Designing a nanobody for a partly greasy, partly acidic site on a Gordonia DUF4406 protein

This site posed a mixed chemical problem. Aromatic and other nonpolar side chains, which gain from being covered, lay beside a glutamate-rich stretch whose charges are costly to bury without a partner. A binder had to accommodate both across a surface of helices and loops.

The target was a DUF4406 domain-containing protein from Gordonia, possibly a single domain of it: MAAHRIYISGPMTGYPSFNFPAFEQAANMLRAIGYDVVSPHEFGEEGEGKSWADYLREDLIAMLDGCTAVATLTGWEESRGAQLEVHVASALEMRVERLEWWAAQPVFGSAV

The starting binder was a nanobody (VHH): EVQLVESGGGLVQAGGSLRLSCVASGIKRKYGTQAWYRQPPGNERDWVATIFRGGTDYADSVKGRFTVSRDNAKNTLYLQMNSLEPEDTATYYCWDYRSGIWGQGTLVTVSS

Co-folded model of the target and the binder:
């Protein structure tokens, strides 16, 4: 079973609670299977005067810094940020699959 | 290494106000997404408020009454609670998504 560091890509702006329940569920599921996970709901430096573009830059840097795959959440097709993340990931030939595909993989790592 | 310490809880009459603080220590001053949760007596922990990338969101039950804010220089998350109701009685916790840790909690009791 190939190990991946998976970036979670999905809509946040305009969703209740910034869609955190969906991101949290996805991160928990993927970590339980044994994957390393990078999710935008878990990071990002709050800073004076930071724009949407500043946060997108941070997200892209996090994805590109060692992630080998992307898991997409429902609604990503309608999210400007997620579309950009998937576009970049696809152009770099990273594996991009919806969360349900990843969640169907056999458990292979140790869970705590 | 990482600790979150909540304070500011206490006994207050219905209609009153309290301000909770959560001071983070043992971590970088600019760190990720934080939220307030609460656990009413005999119940599960419920989400209350999140601050994320300059935006805030709230559970429906507290909208208009509670305000979350953050002072990055002091590494402190705040929850201003106004117009308190007996149903707001709970232990209030701060949560840090980046480190995956909870604080110890601070008890708020609202009497009628």

Every structure and every effect on binding was computed rather than measured. Residues were numbered sequentially along each chain, without an antibody numbering scheme. In each round a script introduced mutations into the parent, meaning the best binder up to that point.

Round 1 tested p.Phe52Trp in CDR2, where the phenyl ring lay against the target's Met12, Phe18 and Phe20. The variant underperformed in silico and was dropped. It could not be placed reliably on the target, perhaps because the larger indole did not fit this nonpolar cluster.

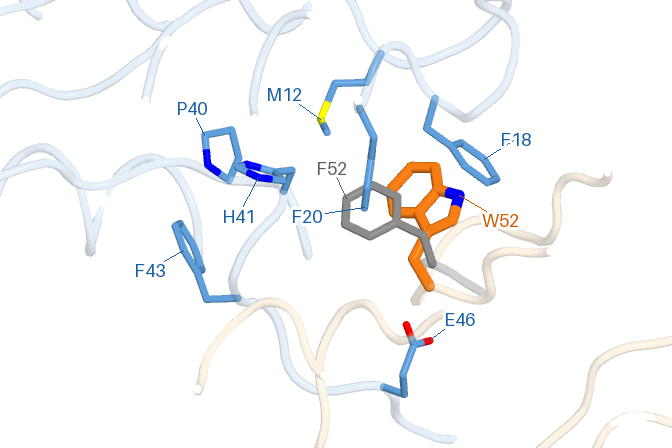
The p.Phe52Trp mutation is shown near the target's Met12, Phe18 and Phe20, with the old side chain gray, the new one orange and target residues blue. These views use one predicted model apiece and draw its polar contacts as dashes; the description keeps to bonds found in a majority of the models.

Round 2 introduced p.Ile51Lys at a CDR2 residue that only grazed the target's Glu46. By the model, this variant was less likely to bind, and the parent stayed. No dependable complex emerged, despite the nearby acid. The contacts did not explain why, though isoleucine may have been supporting the nanobody's own fold.

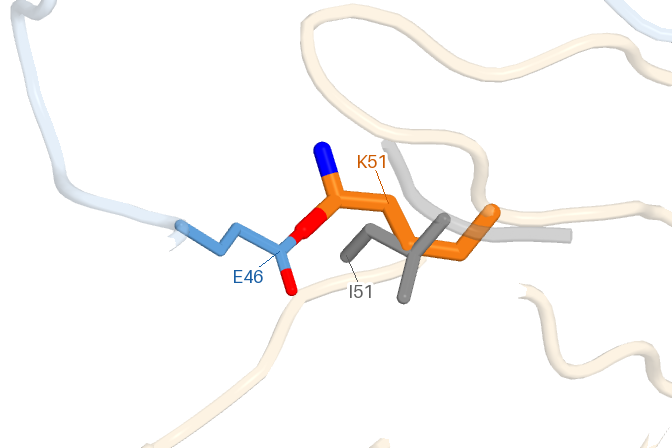
The p.Ile51Lys mutation is shown with the target's Glu46.

In round 3, p.Asp57Glu lengthened a CDR2 side chain that hydrogen-bonded to the backbone of the target's Ser17 and touched Ser17 and Phe18. The result was inferior by the score and was not kept. Its binding mode was uncertain. The extra methylene may have carried the carboxylate past its backbone partner.

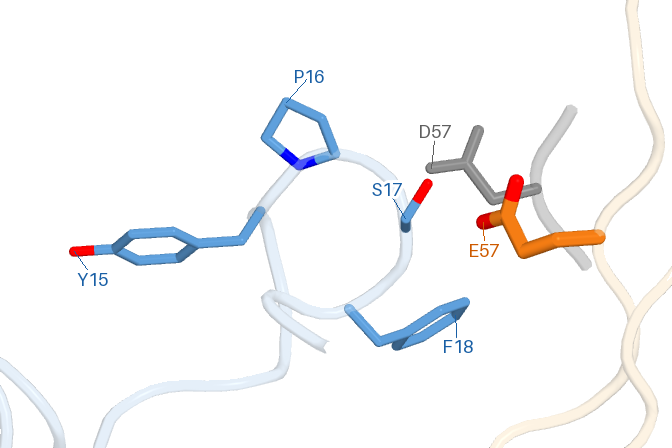
The p.Asp57Glu mutation is shown beside the target's Tyr15, Pro16, Ser17 and Phe18.

Round 4 made p.Phe52Arg, replacing the ring that met the target's Met12, Phe18 and Phe20. It underperformed the parent in silico and was discarded. With no trustworthy complex to inspect, the plausible inference was that a charged, flexible side chain substituted poorly for a ring among nonpolar neighbours.

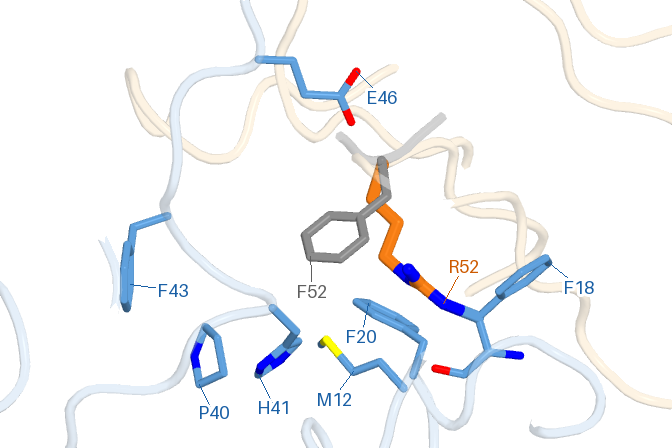
The p.Phe52Arg mutation is shown with target residues including Met12, Phe18 and Phe20.

Round 5 tried p.Tyr31Leu in CDR1, where tyrosine made only glancing contact with the target's Gly44. The variant was superior by the score and became the parent. Leucine was just as peripheral, but the binder's Phe52 gained contact with the target's His41. Any benefit was probably indirect, perhaps from a small change in how the loops settled.

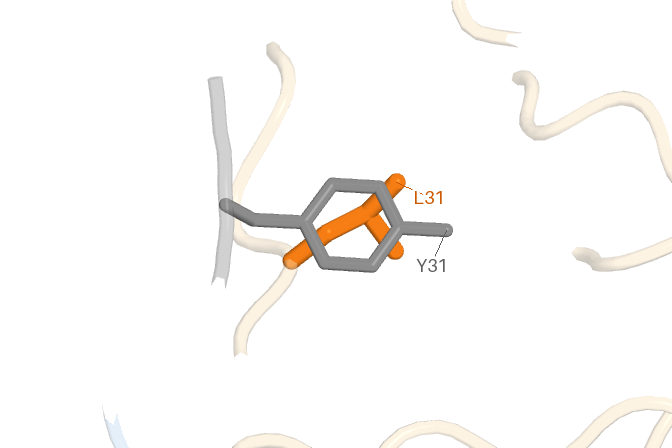
The p.Tyr31Leu mutation is shown with no target residue near enough to be drawn.

Round 6 brought p.Arg53Tyr to CDR2. The arginine rested against the target's Tyr55 and formed a salt bridge with its Asp59. The model made this variant much less likely to bind, so arginine remained. No reliable arrangement was found. Tyrosine could in principle meet another ring, but it could not replace the ion pair, which likely mattered more.

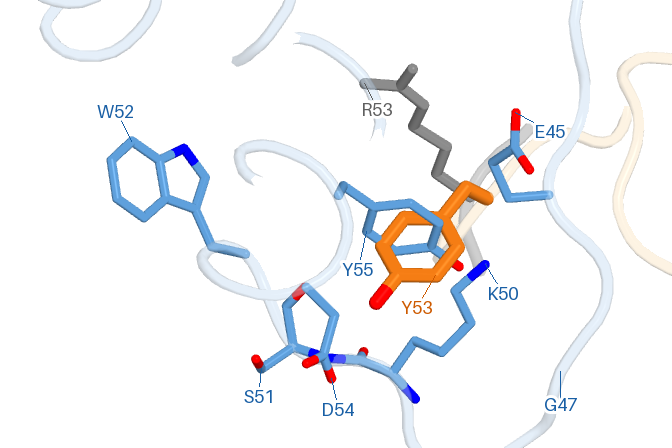
The p.Arg53Tyr mutation is shown with target residues including Glu45, Trp52 and Tyr55.

Round 7 combined p.Gly32Met in CDR1 with p.Arg53Thr and p.Gly54Pro in CDR2. Gly32 skimmed the target's Glu42, Phe43 and Gly44, Arg53 engaged its Tyr55 and Asp59, and Gly54 lay at the edge of that tyrosine. The combination was far inferior by the score and was rejected. Its placement was unresolved. Removing the cation and replacing two flexible glycines could each have hurt, but their effects could not be separated.

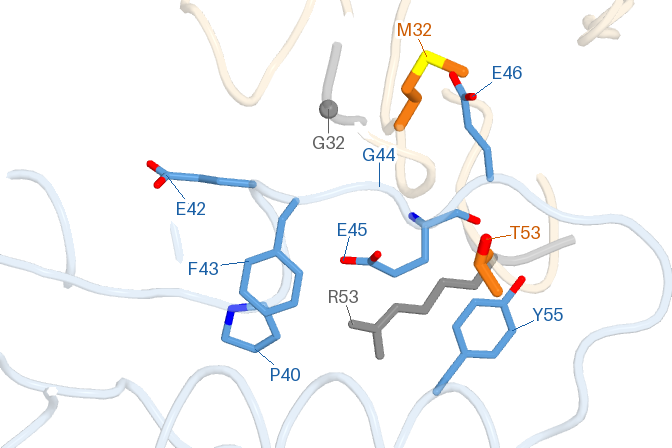
The p.Arg53Thr and p.Gly32Met mutations are shown near the target's Glu42 to Glu46 and Tyr55.

Round 8 examined p.Asp57Leu. In this parent, the aspartate touched the target's Ser17 and hydrogen-bonded to both its backbone and its side chain. The variant outperformed the parent in silico and replaced it. Leucine lay against the target's Ser17 and Phe20. The binder's Leu31 gained a backbone hydrogen bond to the target's Glu45, while Thr33 and Ile51 reached the target's Glu42 and Glu46, respectively. Phe52 lost the target's Met12 and His41. Nonpolar contact and the added CDR1 support apparently outweighed the lost interactions.

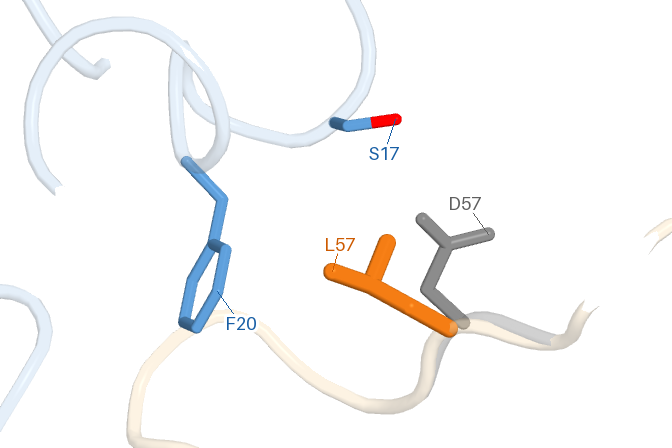
The p.Asp57Leu mutation is shown with the target's Ser17 and Phe20.

Round 9 placed p.Gly55Gln at a CDR2 position with no consistent target contact. The variant was less likely to bind, by the model, and was set aside. Glutamine reached the target's Phe18, and Phe52 made additional contacts. However, Leu31 lost its hydrogen bond to the target's Glu45, and Arg53 lost its hold on the target's Pro40. A side chain here may have disturbed a turn that suited glycine.

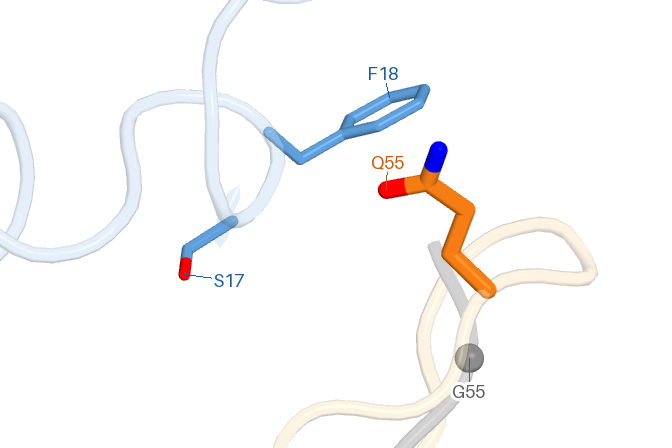
The p.Gly55Gln mutation is shown with the target's Ser17 and Phe18.

In round 10, p.Leu57Ser shortened the side chain lying against the target's Ser17 and Phe20. This proved inferior by the score, and leucine stayed. Serine only brushed the target's Ser17, the binder shifted, and Leu31 lost its hydrogen bond to the target's Glu45. In this setting, serine seemed to give up nonpolar contact without forming a bond of its own.

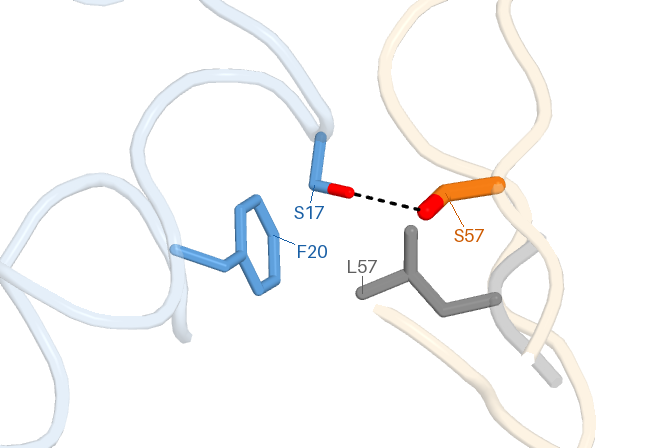
The p.Leu57Ser mutation is shown with the target's Ser17 and Phe20.

Round 11 joined p.Leu57Ser with p.Tyr97Trp and p.Gly100Lys in CDR3. Leu57 touched the target's Ser17 and Phe20, Tyr97 hydrogen-bonded to its Glu24 and touched Glu24 and Glu42, and Gly100 had no regular partner. The variant greatly outperformed the parent in silico, and all three mutations were carried forward.

The binder shifted to a new position. Ser57 now hydrogen-bonded to the backbone of the target's Ser17 and touched its Phe18. Trp97 covered the target's Phe20, Glu24 and His41, and Lys100 formed salt bridges with its Glu24 and Glu42, although the target's Arg31 placed a like charge nearby. Leu31 paired backbone to backbone with the target's Glu45, and framework Trp47 met the target's Pro16 and Ser17. Since serine alone had been unfavorable, the CDR3 pair probably drove the gain or let serine contribute, but neither member was isolated.

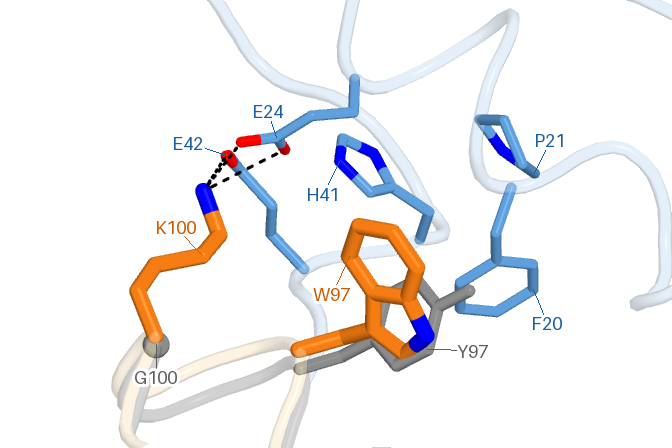
The p.Tyr97Trp and p.Gly100Lys mutations are shown with the target's Phe20, Pro21, Glu24, His41 and Glu42.

Round 12 made p.Leu31Thr, p.Arg53Tyr and p.Lys100Arg together. Leu31 held the backbone of the target's Glu45, Arg53 engaged its Glu46, Tyr55 and Asp59, and Lys100 bridged its Glu24 and Glu42. By the model, the variant was far less likely to bind, and none of the mutations was kept. No credible complex was obtained. Tyrosine at 53 had already been harmful alone, so the round said little about the other two substitutions.

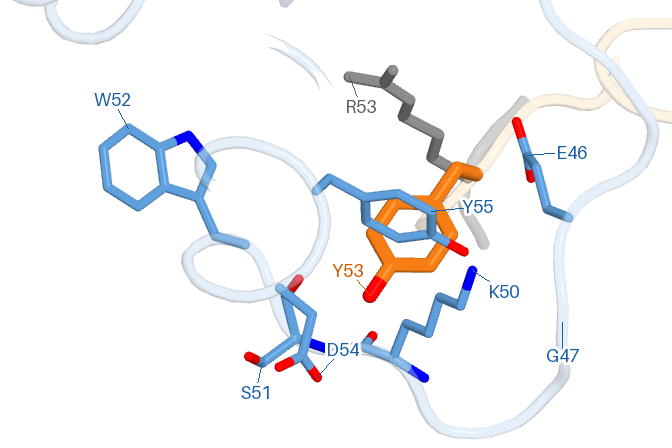
The p.Arg53Tyr mutation is shown with target residues including Glu46, Trp52 and Tyr55.

Round 13 tested p.Ser57Met, where serine bonded to the backbone of the target's Ser17 and touched its Phe18. The variant was markedly inferior by the score, leaving the parent in place. Methionine reached the target's Ser17, Phe18 and Phe20, but the binder moved, losing the Trp47 contacts and the backbone pairing of Leu31. Although leucine had helped an earlier parent, the present arrangement apparently had little room for a long side chain.

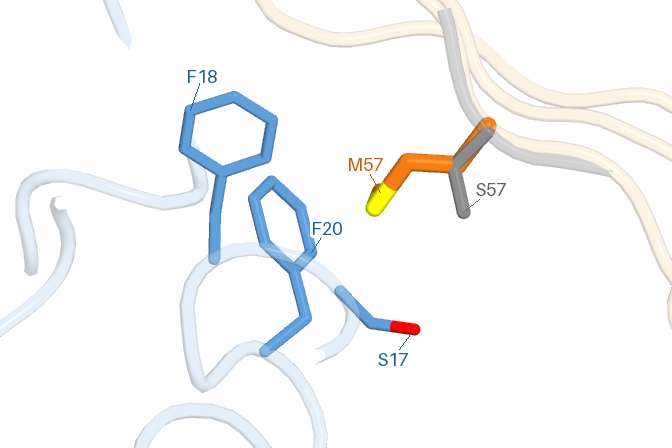
The p.Ser57Met mutation is shown with the target's Ser17, Phe18 and Phe20.

Round 14 grouped p.Gly55Gln, p.Thr56Ser and p.Trp97Phe. The two CDR2 residues lightly touched the target's Phe18, while Trp97 spanned its Phe20, Glu24 and His41. This set underperformed heavily in silico and was dropped. Gln55 leaned on the target's Phe18, Ser56 remained marginal, and Phe97 no longer reached the target's Glu24. Leu31 also lost its backbone pairing. The smaller ring may have contributed, but glutamine at 55 had already been unfavorable alone.

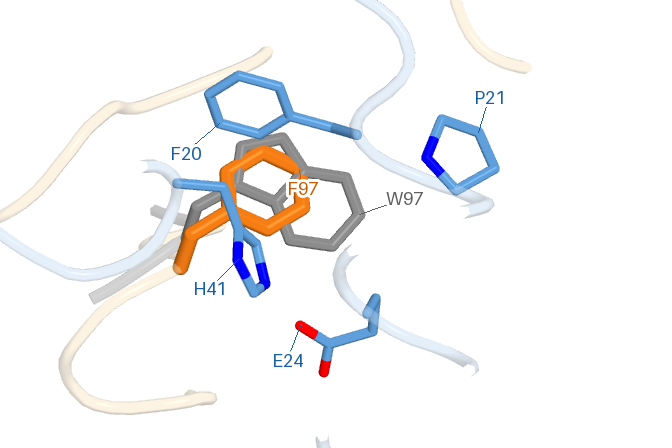
The p.Trp97Phe mutation is shown with the target's Phe20, Pro21, Glu24 and His41.

In round 15, p.Phe52Tyr added a hydroxyl to the ring contacting the target's Met12, Phe18, Phe20 and Glu46. The model judged the variant much less likely to bind, and phenylalanine was retained. Tyrosine kept the three nonpolar neighbours but lost the target's Glu46, and both Leu31 and framework Arg70 lost their bonds to the target's Glu45. Together with the tryptophan and arginine results, this suggested a snug site intolerant of extra bulk or polarity.

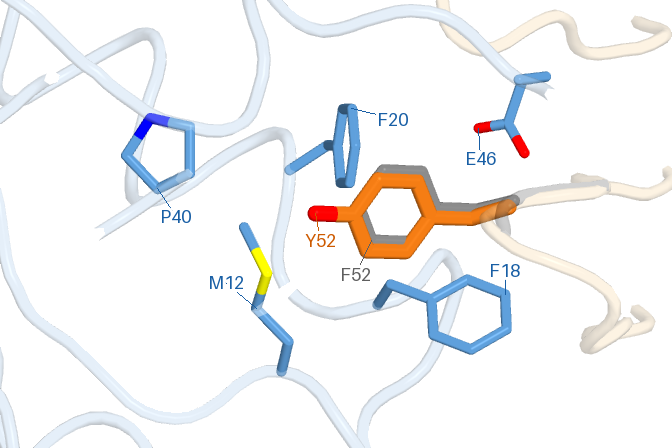
The p.Phe52Tyr mutation is shown with the target's Met12, Phe18, Phe20, Pro40 and Glu46.

Round 16 introduced p.Arg53Leu. Arginine touched the target's Glu46 and Tyr55, hydrogen-bonded through its own backbone to Glu46, and paired with the target's Asp59. The variant was far inferior by the score and was not adopted. It had no well-defined bound position. Like tyrosine and threonine, leucine lacked the positive charge that the target's aspartate appeared to need.

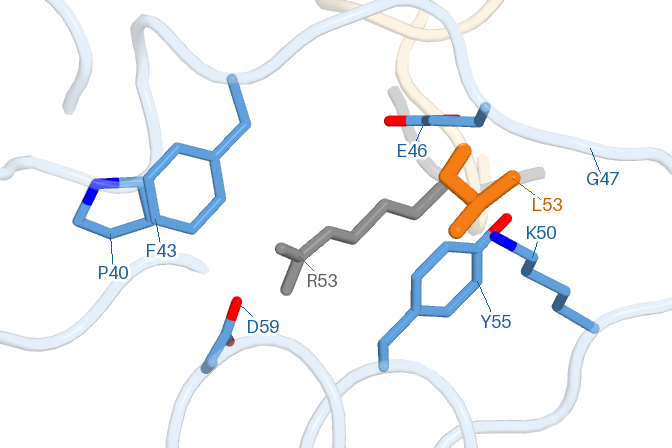
The p.Arg53Leu mutation is shown with target residues including Glu46, Tyr55 and Asp59.

Round 17 made p.Arg98Trp in CDR3, where arginine hydrogen-bonded to the backbone of the target's Glu42 and touched its Glu42 and Gly44. In silico the variant underperformed by a wide margin, so the parent stood. Tryptophan lay against the target's Glu42 and Phe43 without that bond. Leu31 lost its backbone pairing, and Phe52 and Arg53 lost close contact with the target's Glu46. A flexible cation probably suited this acidic stretch better than a bulky ring.

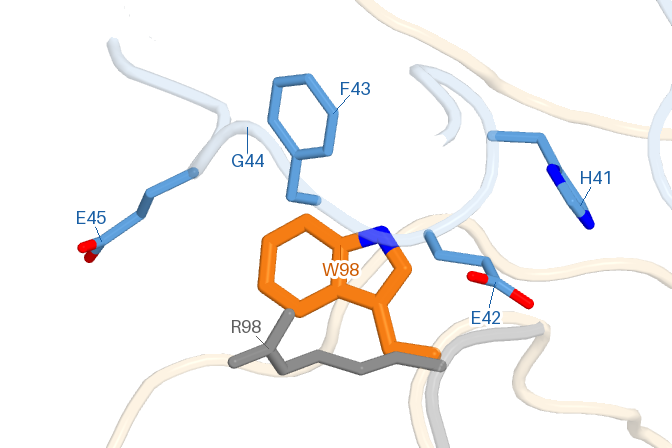
The p.Arg98Trp mutation is shown with the target's His41 to Glu45.

Round 18 combined p.Gly55Val, p.Trp97Tyr and p.Arg98Asn. Gly55 grazed the target's Phe18, Trp97 covered its Phe20, Glu24 and His41, and Arg98 engaged its Glu42 and Gly44. The combination was much less likely to bind, by the model, and was rejected. Val55 touched the target's Phe18, Tyr97 traded the target's Glu24 for Glu42, and Asn98 paired backbone to backbone with that same Glu42. The Trp47 contacts and Leu31 pairing disappeared. The new contacts seemed not to compensate, though no single mutation could be blamed.

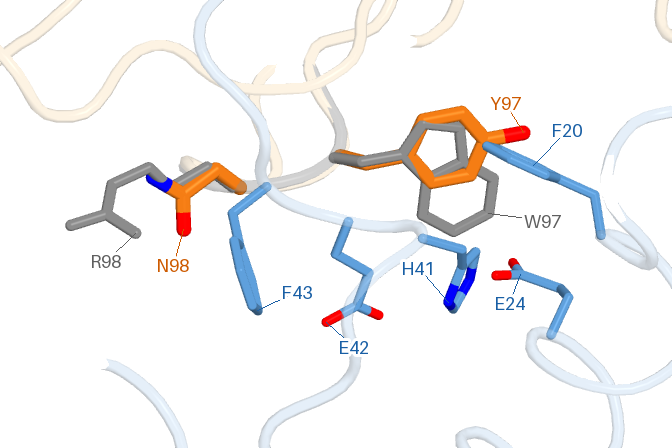
The p.Trp97Tyr and p.Arg98Asn mutations are shown with the target's Phe20, Glu24, His41, Glu42 and Phe43.

Round 19 tried p.Arg98Phe, replacing the side chain that bonded to the backbone of the target's Glu42 and touched its Gly44. The score placed the variant as greatly inferior, and arginine stayed. Phenylalanine touched only the target's Glu42. Leu31 lost its backbone pairing, and Arg70 switched its salt bridge from the target's Glu45 to Glu46. As with tryptophan, removing the charge and hydrogen bond appeared to unsettle contacts along the acidic stretch.

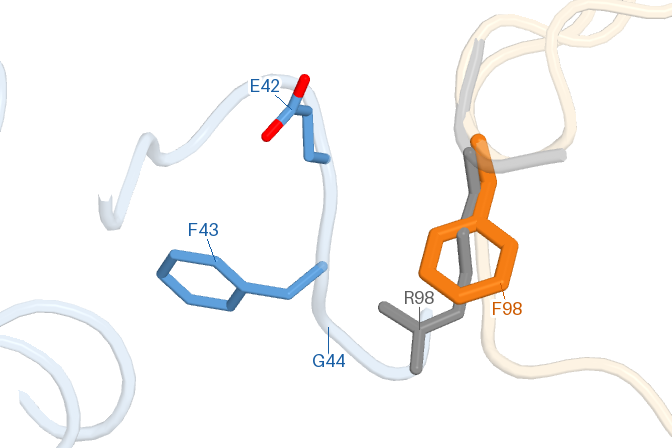
The p.Arg98Phe mutation is shown with the target's Glu42, Phe43 and Gly44.

The best design overall came from round 11 and differed from the start by p.Tyr31Leu, p.Asp57Ser, p.Tyr97Trp and p.Gly100Lys. It was far superior to the start by the score, and its interface was predicted with confidence.

Its sequence was: EVQLVESGGGLVQAGGSLRLSCVASGIKRKLGTQAWYRQPPGNERDWVATIFRGGTSYADSVKGRFTVSRDNAKNTLYLQMNSLEPEDTATYYCWDWRSKIWGQGTLVTVSS

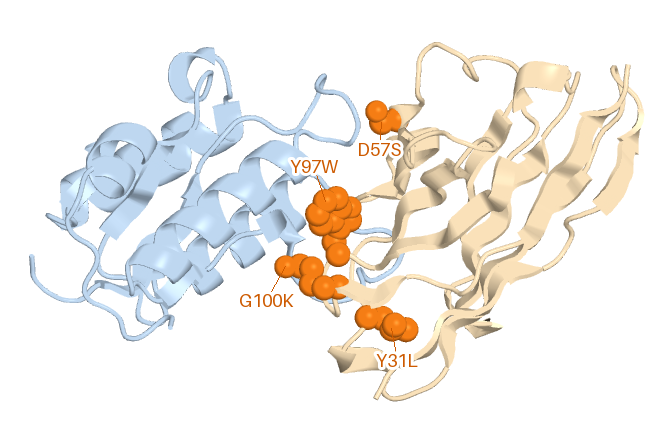
The whole final complex is shown with the target pale blue, the binder pale orange and the side chains that differ from the start as orange spheres.

On the target's nonpolar patch, the predictions favored phenylalanine at binder position 52, against the target's Met12, Phe18 and Phe20, with tryptophan at 97 covering the target's Phe20, Glu24 and His41. For the target's acids they favored well-placed cations: Arg53 for Asp59, Arg98 for the Glu42 backbone, Lys100 for Glu24 and Glu42, and Arg70 for Glu45. Single mutations supported Phe52, Arg53 and Arg98 directly, whereas Trp97 and Lys100 were supported only in combination, and Arg70 only by its modelled contact.

At the edges, the predictions favored leucine at 31, with its backbone paired to the target's Glu45, and glycine at 55. Position 57 depended on context, with leucine preferred earlier and a small hydrogen-bonding serine fitting once CDR3 had changed. They disfavored larger or more polar residues at 52, neutral replacements at 53 and 98, lysine at 51, and glutamate or methionine at 57. Added local contact generally did not pay in the models when it came at the cost of the binder's hold on the target's Glu45 and Glu46.